A glutamate on a helix of the target, a MoaD/ThiS family protein from the Terrabacteria group, lies where CDR1 and CDR3 of a designed nanobody meet. Every structure and binding outcome described here comes from a model's prediction, and none from an experiment.

Target: MNVRVYATLRPIVGGKEAQLTTGAGDTFRQMIEEMITRWPELKREFFDSNGELRSNIHIFLNGRDVRYLGGLDTTIPENADVCIFPPVGGGMPR

Starting nanobody: QVQLVESGGGLVQAGGSLRLSCAASGSILRTRAAGWYRQAPGKQRELVAAITFYGVTNYADSVKGRFTLSRDNAKNTVYLQMNSLKPEDTAVYYCNVGLFNDYWGQGTQVTVSS

The two are predicted to dock like this:
Amino acid sequence: MNVRVYATLRPIVGGKEAQLTTGAGDTFRQMIEEMITRWPELKREFFDSNGELRSNIHIFLNGRDVRYLGGLDTTIPENADVCIFPPVGGGMPR
Amino acid sequence: QVQLVESGGGLVQAGGSLRLSCAASGSILRTRAAGWYRQAPGKQRELVAAITFYGVTNYADSVKGRFTLSRDNAKNTVYLQMNSLKPEDTAVYYCNVGLFNDYWGQGTQVTVSS
């Protein structure tokens, strides 16, 4: 799948999108694990020192923050529109 | 306890090889990413290599071309083949599952003598 990334995440992944082997039927946890495997610097961007997802990281599935769904255990649907916004300075999507 | 068990560490001469194994209890590994970290005395723990369930890998620059990470999902085990070892590879090596501080092994010592 392709995941759109914004602001400070773009230099880390080397572009506006991350192309992943994770896809429909997998979880967002698997998506984040692949991203961190490909780009280890993302670990500090996504997680605090306690290993919890930072409250100011927003993962959107079809315009909804996954925190209001099943969190990282949410299953990725077919044809998912996924984007990730980093902490502070990234702004909210319209 | 019902965690990760590392094995295969030891003392080896520079230029030698070791193979580390990490056996996961129950279904800890399942669809999770796994990896190896190392910590030398007086240094911070650093990522050595990581592998996803689908086999996507990443290696620290210092070990690329010398180390190979693999997983056997049927045996619930992750392996780190370390070739062309150098004294600077001396460290305690830790197996990790989840990449988020989920599951850690107790560590296995690797010592590379010159």

Numbering is sequential along each chain, not an antibody scheme. The glutamate is target Glu33, which forms a salt bridge with binder Arg32, accepts a hydrogen bond from the Ala33 backbone, and lies against Leu99 and Phe100. CDR2 reaches target Asp26, Glu34, Thr37 and Arg38. Each candidate adds mutations to the template, the best design so far, and is compared with it.

## Candidate 1

T31I/G98V makes the nanobody far less likely to bind, by the model. In the template, CDR1 Thr31 rests on target Gln30 and CDR3 Gly98 grazes Glu33. The candidate has no reliable pose. Valine may crowd the space glycine leaves, but its effect cannot be separated from that of Ile31.

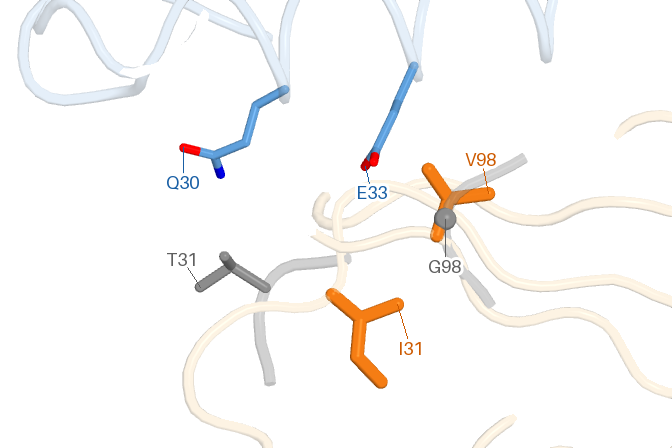
G98V and T31I laid onto the template's pose near target Gln30 and Glu33, with old side chains gray, new ones orange and target residues blue. Dashes in these pictures mark polar contacts in a single prediction; a bond that most other predictions lack is treated as absent in the text.

## Candidate 2

With V56I/N58G in CDR2, computed binding goes down. Ile56 keeps valine's contact with target Arg38 and adds Thr21 and Glu34. Gly58, however, gives up asparagine's hydrogen bonds to the backbone of target Thr37 and Arg38, along with its packing on Thr37 and Pro40. That loss plausibly outweighs the added contacts.

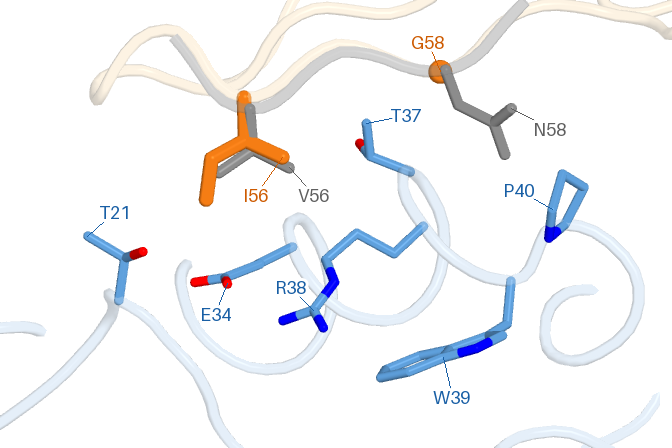
V56I and N58G with target Thr21, Glu34, Thr37, Arg38 and Pro40.

## Candidate 3

T31R/Y54H is predicted to boost binding. Where Thr31 lay against target Gln30, Arg31 hydrogen-bonds to it through the backbone and forms a salt bridge with Asp26. In CDR2, His54 keeps tyrosine's hydrogen bond and packing with Asp26 and also touches Thr21. A positive charge beside a hydrogen-bonding ring should suit this acidic loop residue, though neither mutation can be credited alone. Binder Leu47 leaves Pro40 and Asn58 loses its bond to Arg38. This candidate becomes the template.

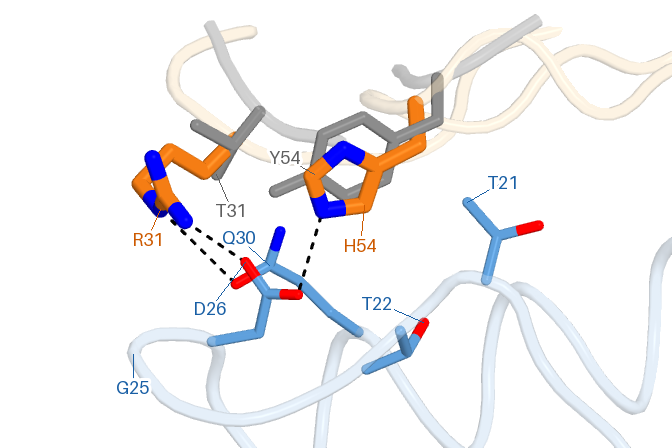
Y54H and T31R with target Thr21, Asp26 and Gln30.

## Candidate 4

N101D leaves predicted affinity about the same. Asn101 in CDR3 only brushes target Asn50 and Gly51, and Asp101 makes no lasting contact, so the new charge appears to have no partner. The template stays.

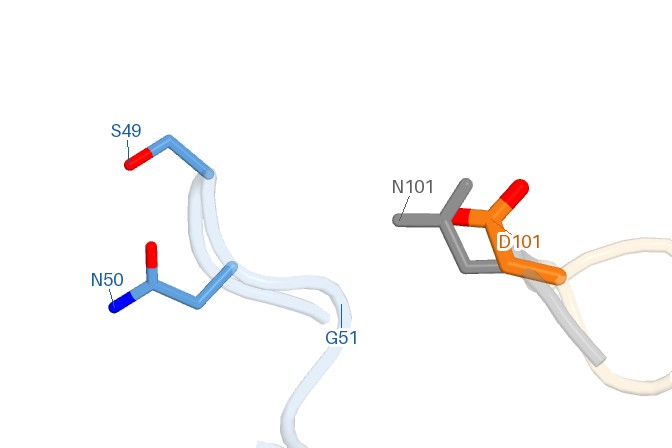
N101D with target Ser49, Asn50 and Gly51.

## Candidate 5

Computed binding holds level with L99F. Like leucine, Phe99 lies on target Glu33 and makes a backbone hydrogen bond to Lys43, and its ring extends to Ile36 and Thr37. Neighboring binder Phe100 loses its contact with Glu33, which may offset the gain. The mutation is not retained.

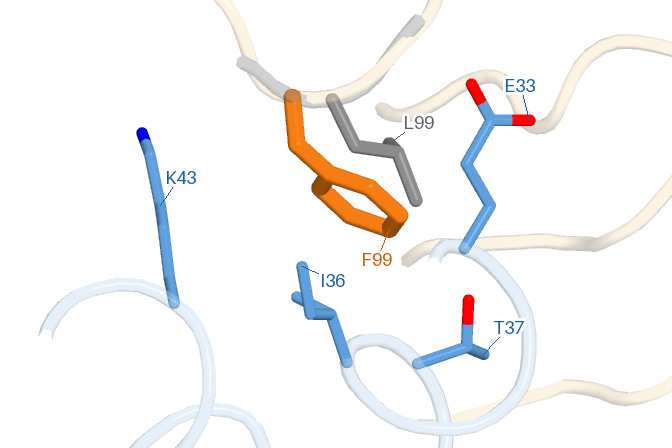
L99F with target Glu33, Ile36, Thr37 and Lys43.

## Candidate 6

Combining the two, L99F/N101D, again leaves predicted affinity essentially unchanged. Phe99 covers target Glu33 and Ile36 but lacks leucine's backbone bond to Lys43. Asp101 shifts from the Asn50 loop toward Lys43 without forming a salt bridge. The template stays.

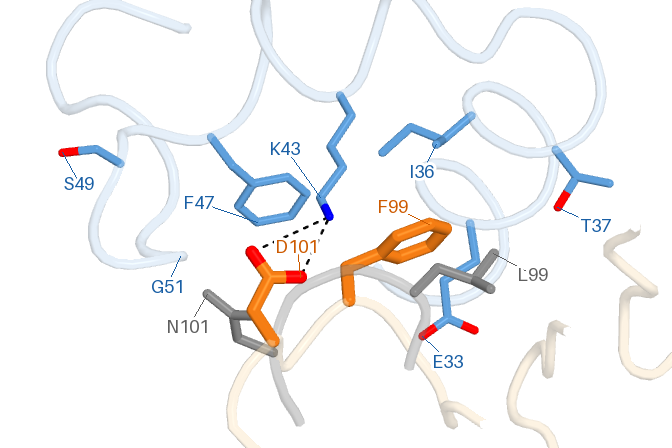
L99F and N101D with target Glu33, Ile36, Lys43 and Gly51.

## Candidate 7

For V56R/N58H/G98R, predicted affinity is much lower. The mutations replace valine's packing on target Glu34 and Arg38, asparagine's bond to the Thr37 backbone, and the glycine beside Glu33. The model finds no dependable pose, so bulk and added positive charge remain only possible causes.

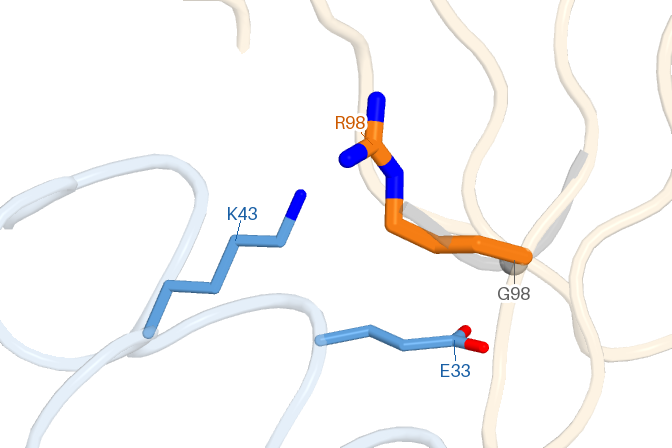
G98R laid onto the template's pose near target Glu33 and Lys43.

## Candidate 8

F53D/G98N/F100E is predicted to diminish binding sharply. Yet polar contacts appear: Asp53 hydrogen-bonds to target Gln30, which phenylalanine hardly reached, and Glu100 forms a salt bridge with Arg29 while staying against Phe47. Asn98 skims Glu33 as glycine did. Packing on Glu33 is lost from binder positions 32 and 100, and the new carboxylates may be unwelcome on this glutamate-bearing helix.

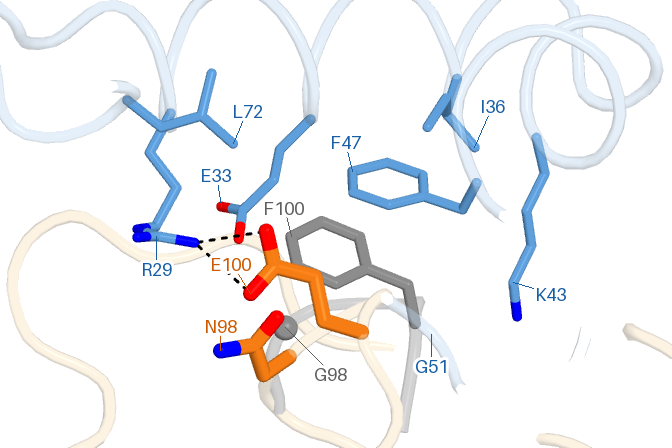
F100E and G98N with target Arg29, Glu33 and Phe47.

## Candidate 9

H54S/G98Y makes binding far less likely, by the model, and yields no trustworthy pose. Serine is probably too short to reproduce histidine's contacts with target Thr21 and Asp26, while tyrosine puts a large ring near Glu33. Either could be responsible.

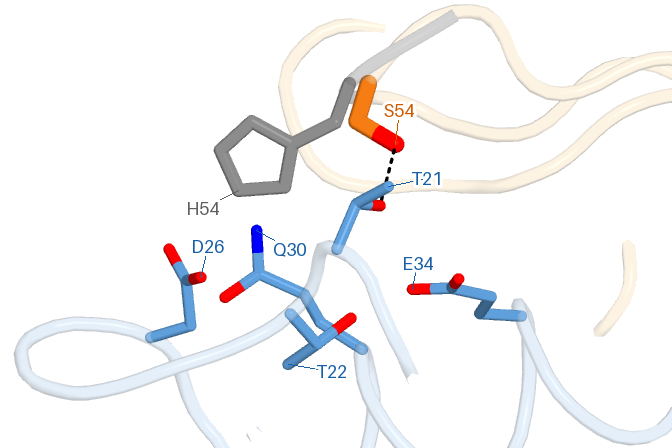
H54S with target Thr21, Asp26, Gln30 and Glu34.

## Candidate 10

Predicted affinity decreases steeply with T52Y/N58K. In the template, CDR2 Thr52 sits against target Glu34 and Thr37, and Asn58 bonds to the Thr37 backbone. No reliable pose emerges, perhaps because the longer side chains cannot fit so close to the helix.

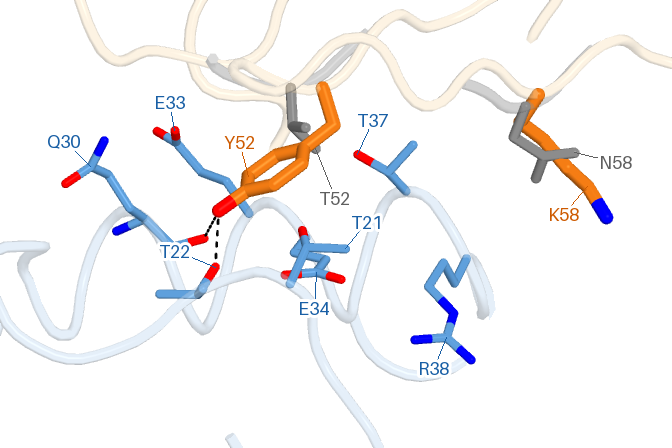
T52Y and N58K with target Glu33, Glu34, Thr37 and Arg38.

## Candidate 11

With L99F/F100A/D102G, computed binding goes up. Phe99 spreads over target Glu33, Ile36 and Thr37, although leucine's backbone bond to Lys43 is lost. Ala100 gives up Glu33, keeps Phe47 and reaches Gly51. Position 102 has no stable contact before or after. Since L99F alone was neutral, the gain seems to need at least one companion: alanine may make room for the ring, or glycine may relax the loop and remove an unhelpful charge. This candidate becomes the template.

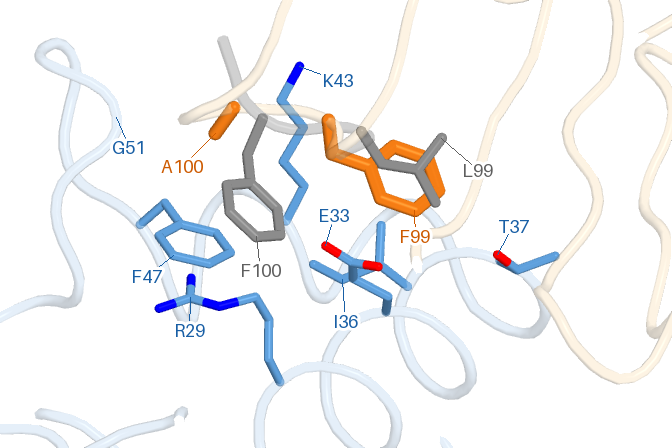
F100A and L99F with target Glu33, Ile36, Thr37, Phe47 and Gly51.

## Candidate 12

R31L/R32N/V56N gives a much lower predicted affinity, and the nanobody adopts a different pose. The arginines' salt bridges to target Asp26 and Glu33 vanish, and neither replacement holds a contact. Asn56 moves from Arg38 to Gly23, hydrogen-bonding to Asp26 and the Ala24 backbone. The CDR1 charges probably help fix the original orientation.

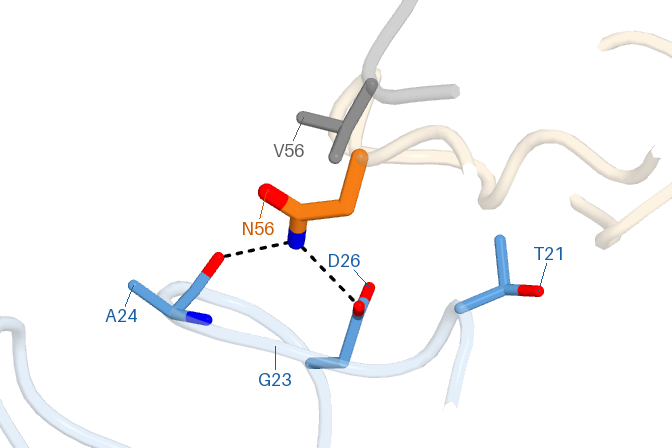
V56N with target Thr21, Gly23, Ala24 and Asp26, the old binder laid onto the new pose.

## Candidate 13

Predicted affinity increases with R30G. Neither arginine nor glycine at this CDR1 position has a steady target contact, and binder Asn101 loses its packing on target Gly51, so the contacts do not explain the gain. Glycine may let the loop settle more easily. This candidate becomes the template.

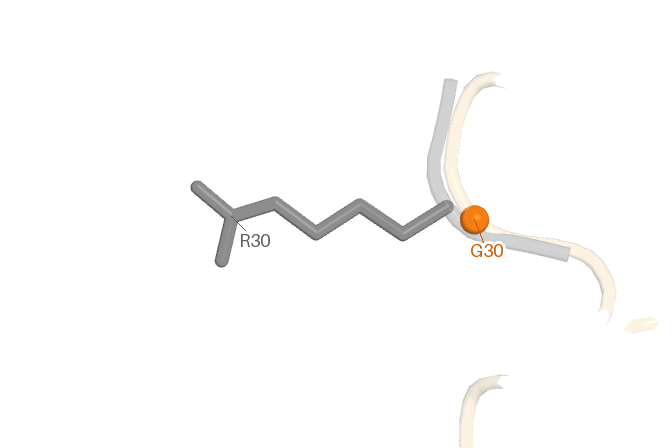
R30G, with no target residue close enough to be drawn.

## Candidate 14

T52Y alone is predicted to diminish binding greatly, leaving no dependable pose. Threonine's snug position against target Glu34 and Thr37 apparently cannot take an aromatic ring. This mutation could by itself account for the result of candidate 10.

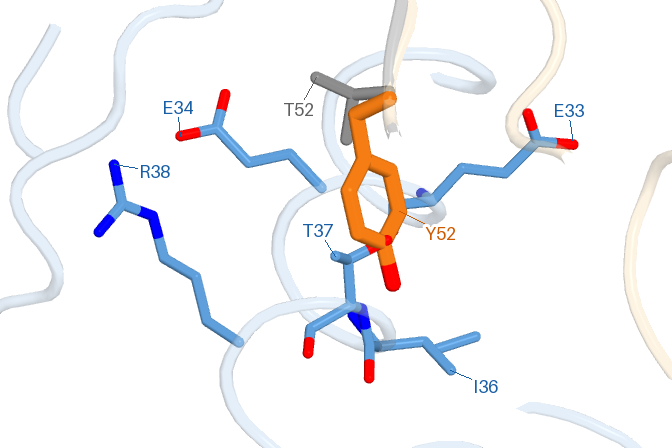
T52Y laid onto the template's pose near target Glu33, Glu34, Thr37 and Arg38.

## Candidate 15

Computed binding falls a long way with G98R/F99Y, and the model cannot place the candidate reliably. Arginine near target Glu33 looks complementary in charge but may lack room. Tyrosine adds a hydroxyl to the ring that covered Glu33, Ile36 and Thr37, which could also be costly.

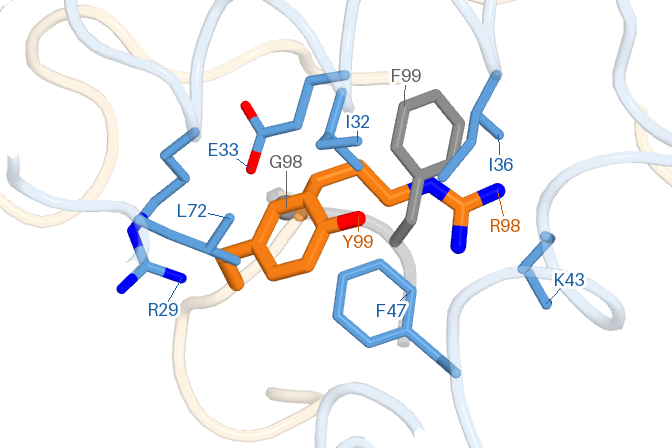
F99Y and G98R laid onto the template's pose near target Arg29, Glu33, Ile36 and Lys43.

## Candidate 16

R31K/A50I/T57P is much less likely to bind, by the model. Lys31 still touches target Gln30 but loses arginine's hydrogen bond to it and the salt bridge to Asp26, suggesting that charge alone does not replace the guanidinium group. In CDR2, Ile50 and Pro57 only graze Thr37, like their predecessors, but may distort the loop. Binder Phe99 also loses Thr37, and Ala100 loses Lys43 and Phe47.

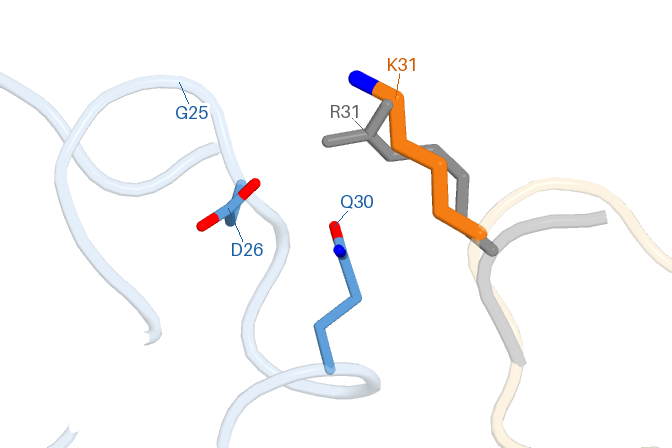
R31K with target Gly25, Asp26 and Gln30.

## Candidate 17

With R31Y/H54E/G98M, predicted affinity is far lower and no reliable pose is found. The mutations remove both of the template's partners for target Asp26, put a likely repulsive glutamate near it, and fill the space at binder position 98. Their separate effects are unknown.

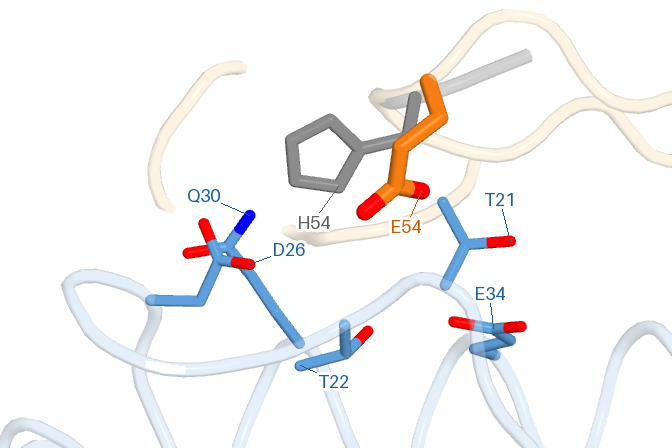
H54E laid onto the template's pose near target Thr21, Asp26, Gln30 and Glu34.

## The resulting design

The best design is candidate 13, which carries R30G/T31R/Y54H/L99F/F100A/D102G. Its predicted affinity is much higher than that of the starting nanobody, and its interface is modelled with confidence.

Final nanobody: QVQLVESGGGLVQAGGSLRLSCAASGSILGRRAAGWYRQAPGKQRELVAAITFHGVTNYADSVKGRFTLSRDNAKNTVYLQMNSLKPEDTAVYYCNVGFANGYWGQGTQVTVSS

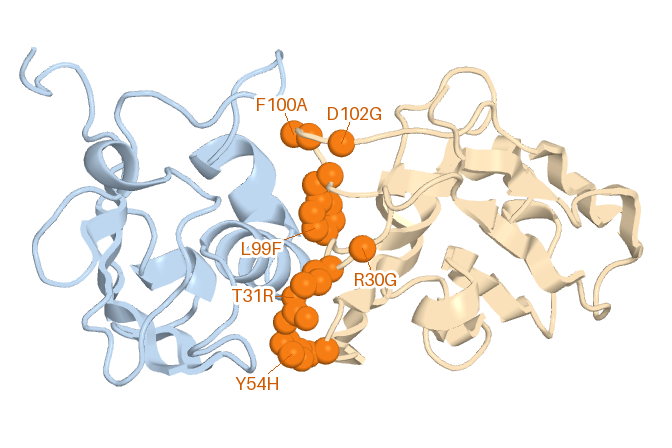
The final complex, with the target pale blue, the binder pale orange and side chains that differ from the start as orange spheres.

## What the target wants from a binder

The predictions favor a binder that engages two acidic target residues. Asp26 takes a salt bridge from binder Arg31 and a hydrogen bond from His54, while Glu33 is held by Arg32 and the Ala33 backbone. Along the helix, they favor compact side chains: Thr52 against target Glu34 and Thr37, Val56 against Glu34 and Arg38, and Asn58 bonded to the Thr37 backbone. In CDR3, the preferred combination is Phe99 over target Glu33, Ile36 and Thr37, a small Ala100 against Lys43 and Phe47, and Gly102. Glycine is also favored at binder position 30, outside the interface.

The clearest thing to avoid is tyrosine at binder position 52. Every candidate that replaces Gly98, Arg31, His54 or Asn58 also has lower predicted affinity, although each carries other mutations too. New salt bridges or hydrogen bonds elsewhere do not rescue computed binding when the contacts with target Asp26 and Glu33 are disturbed.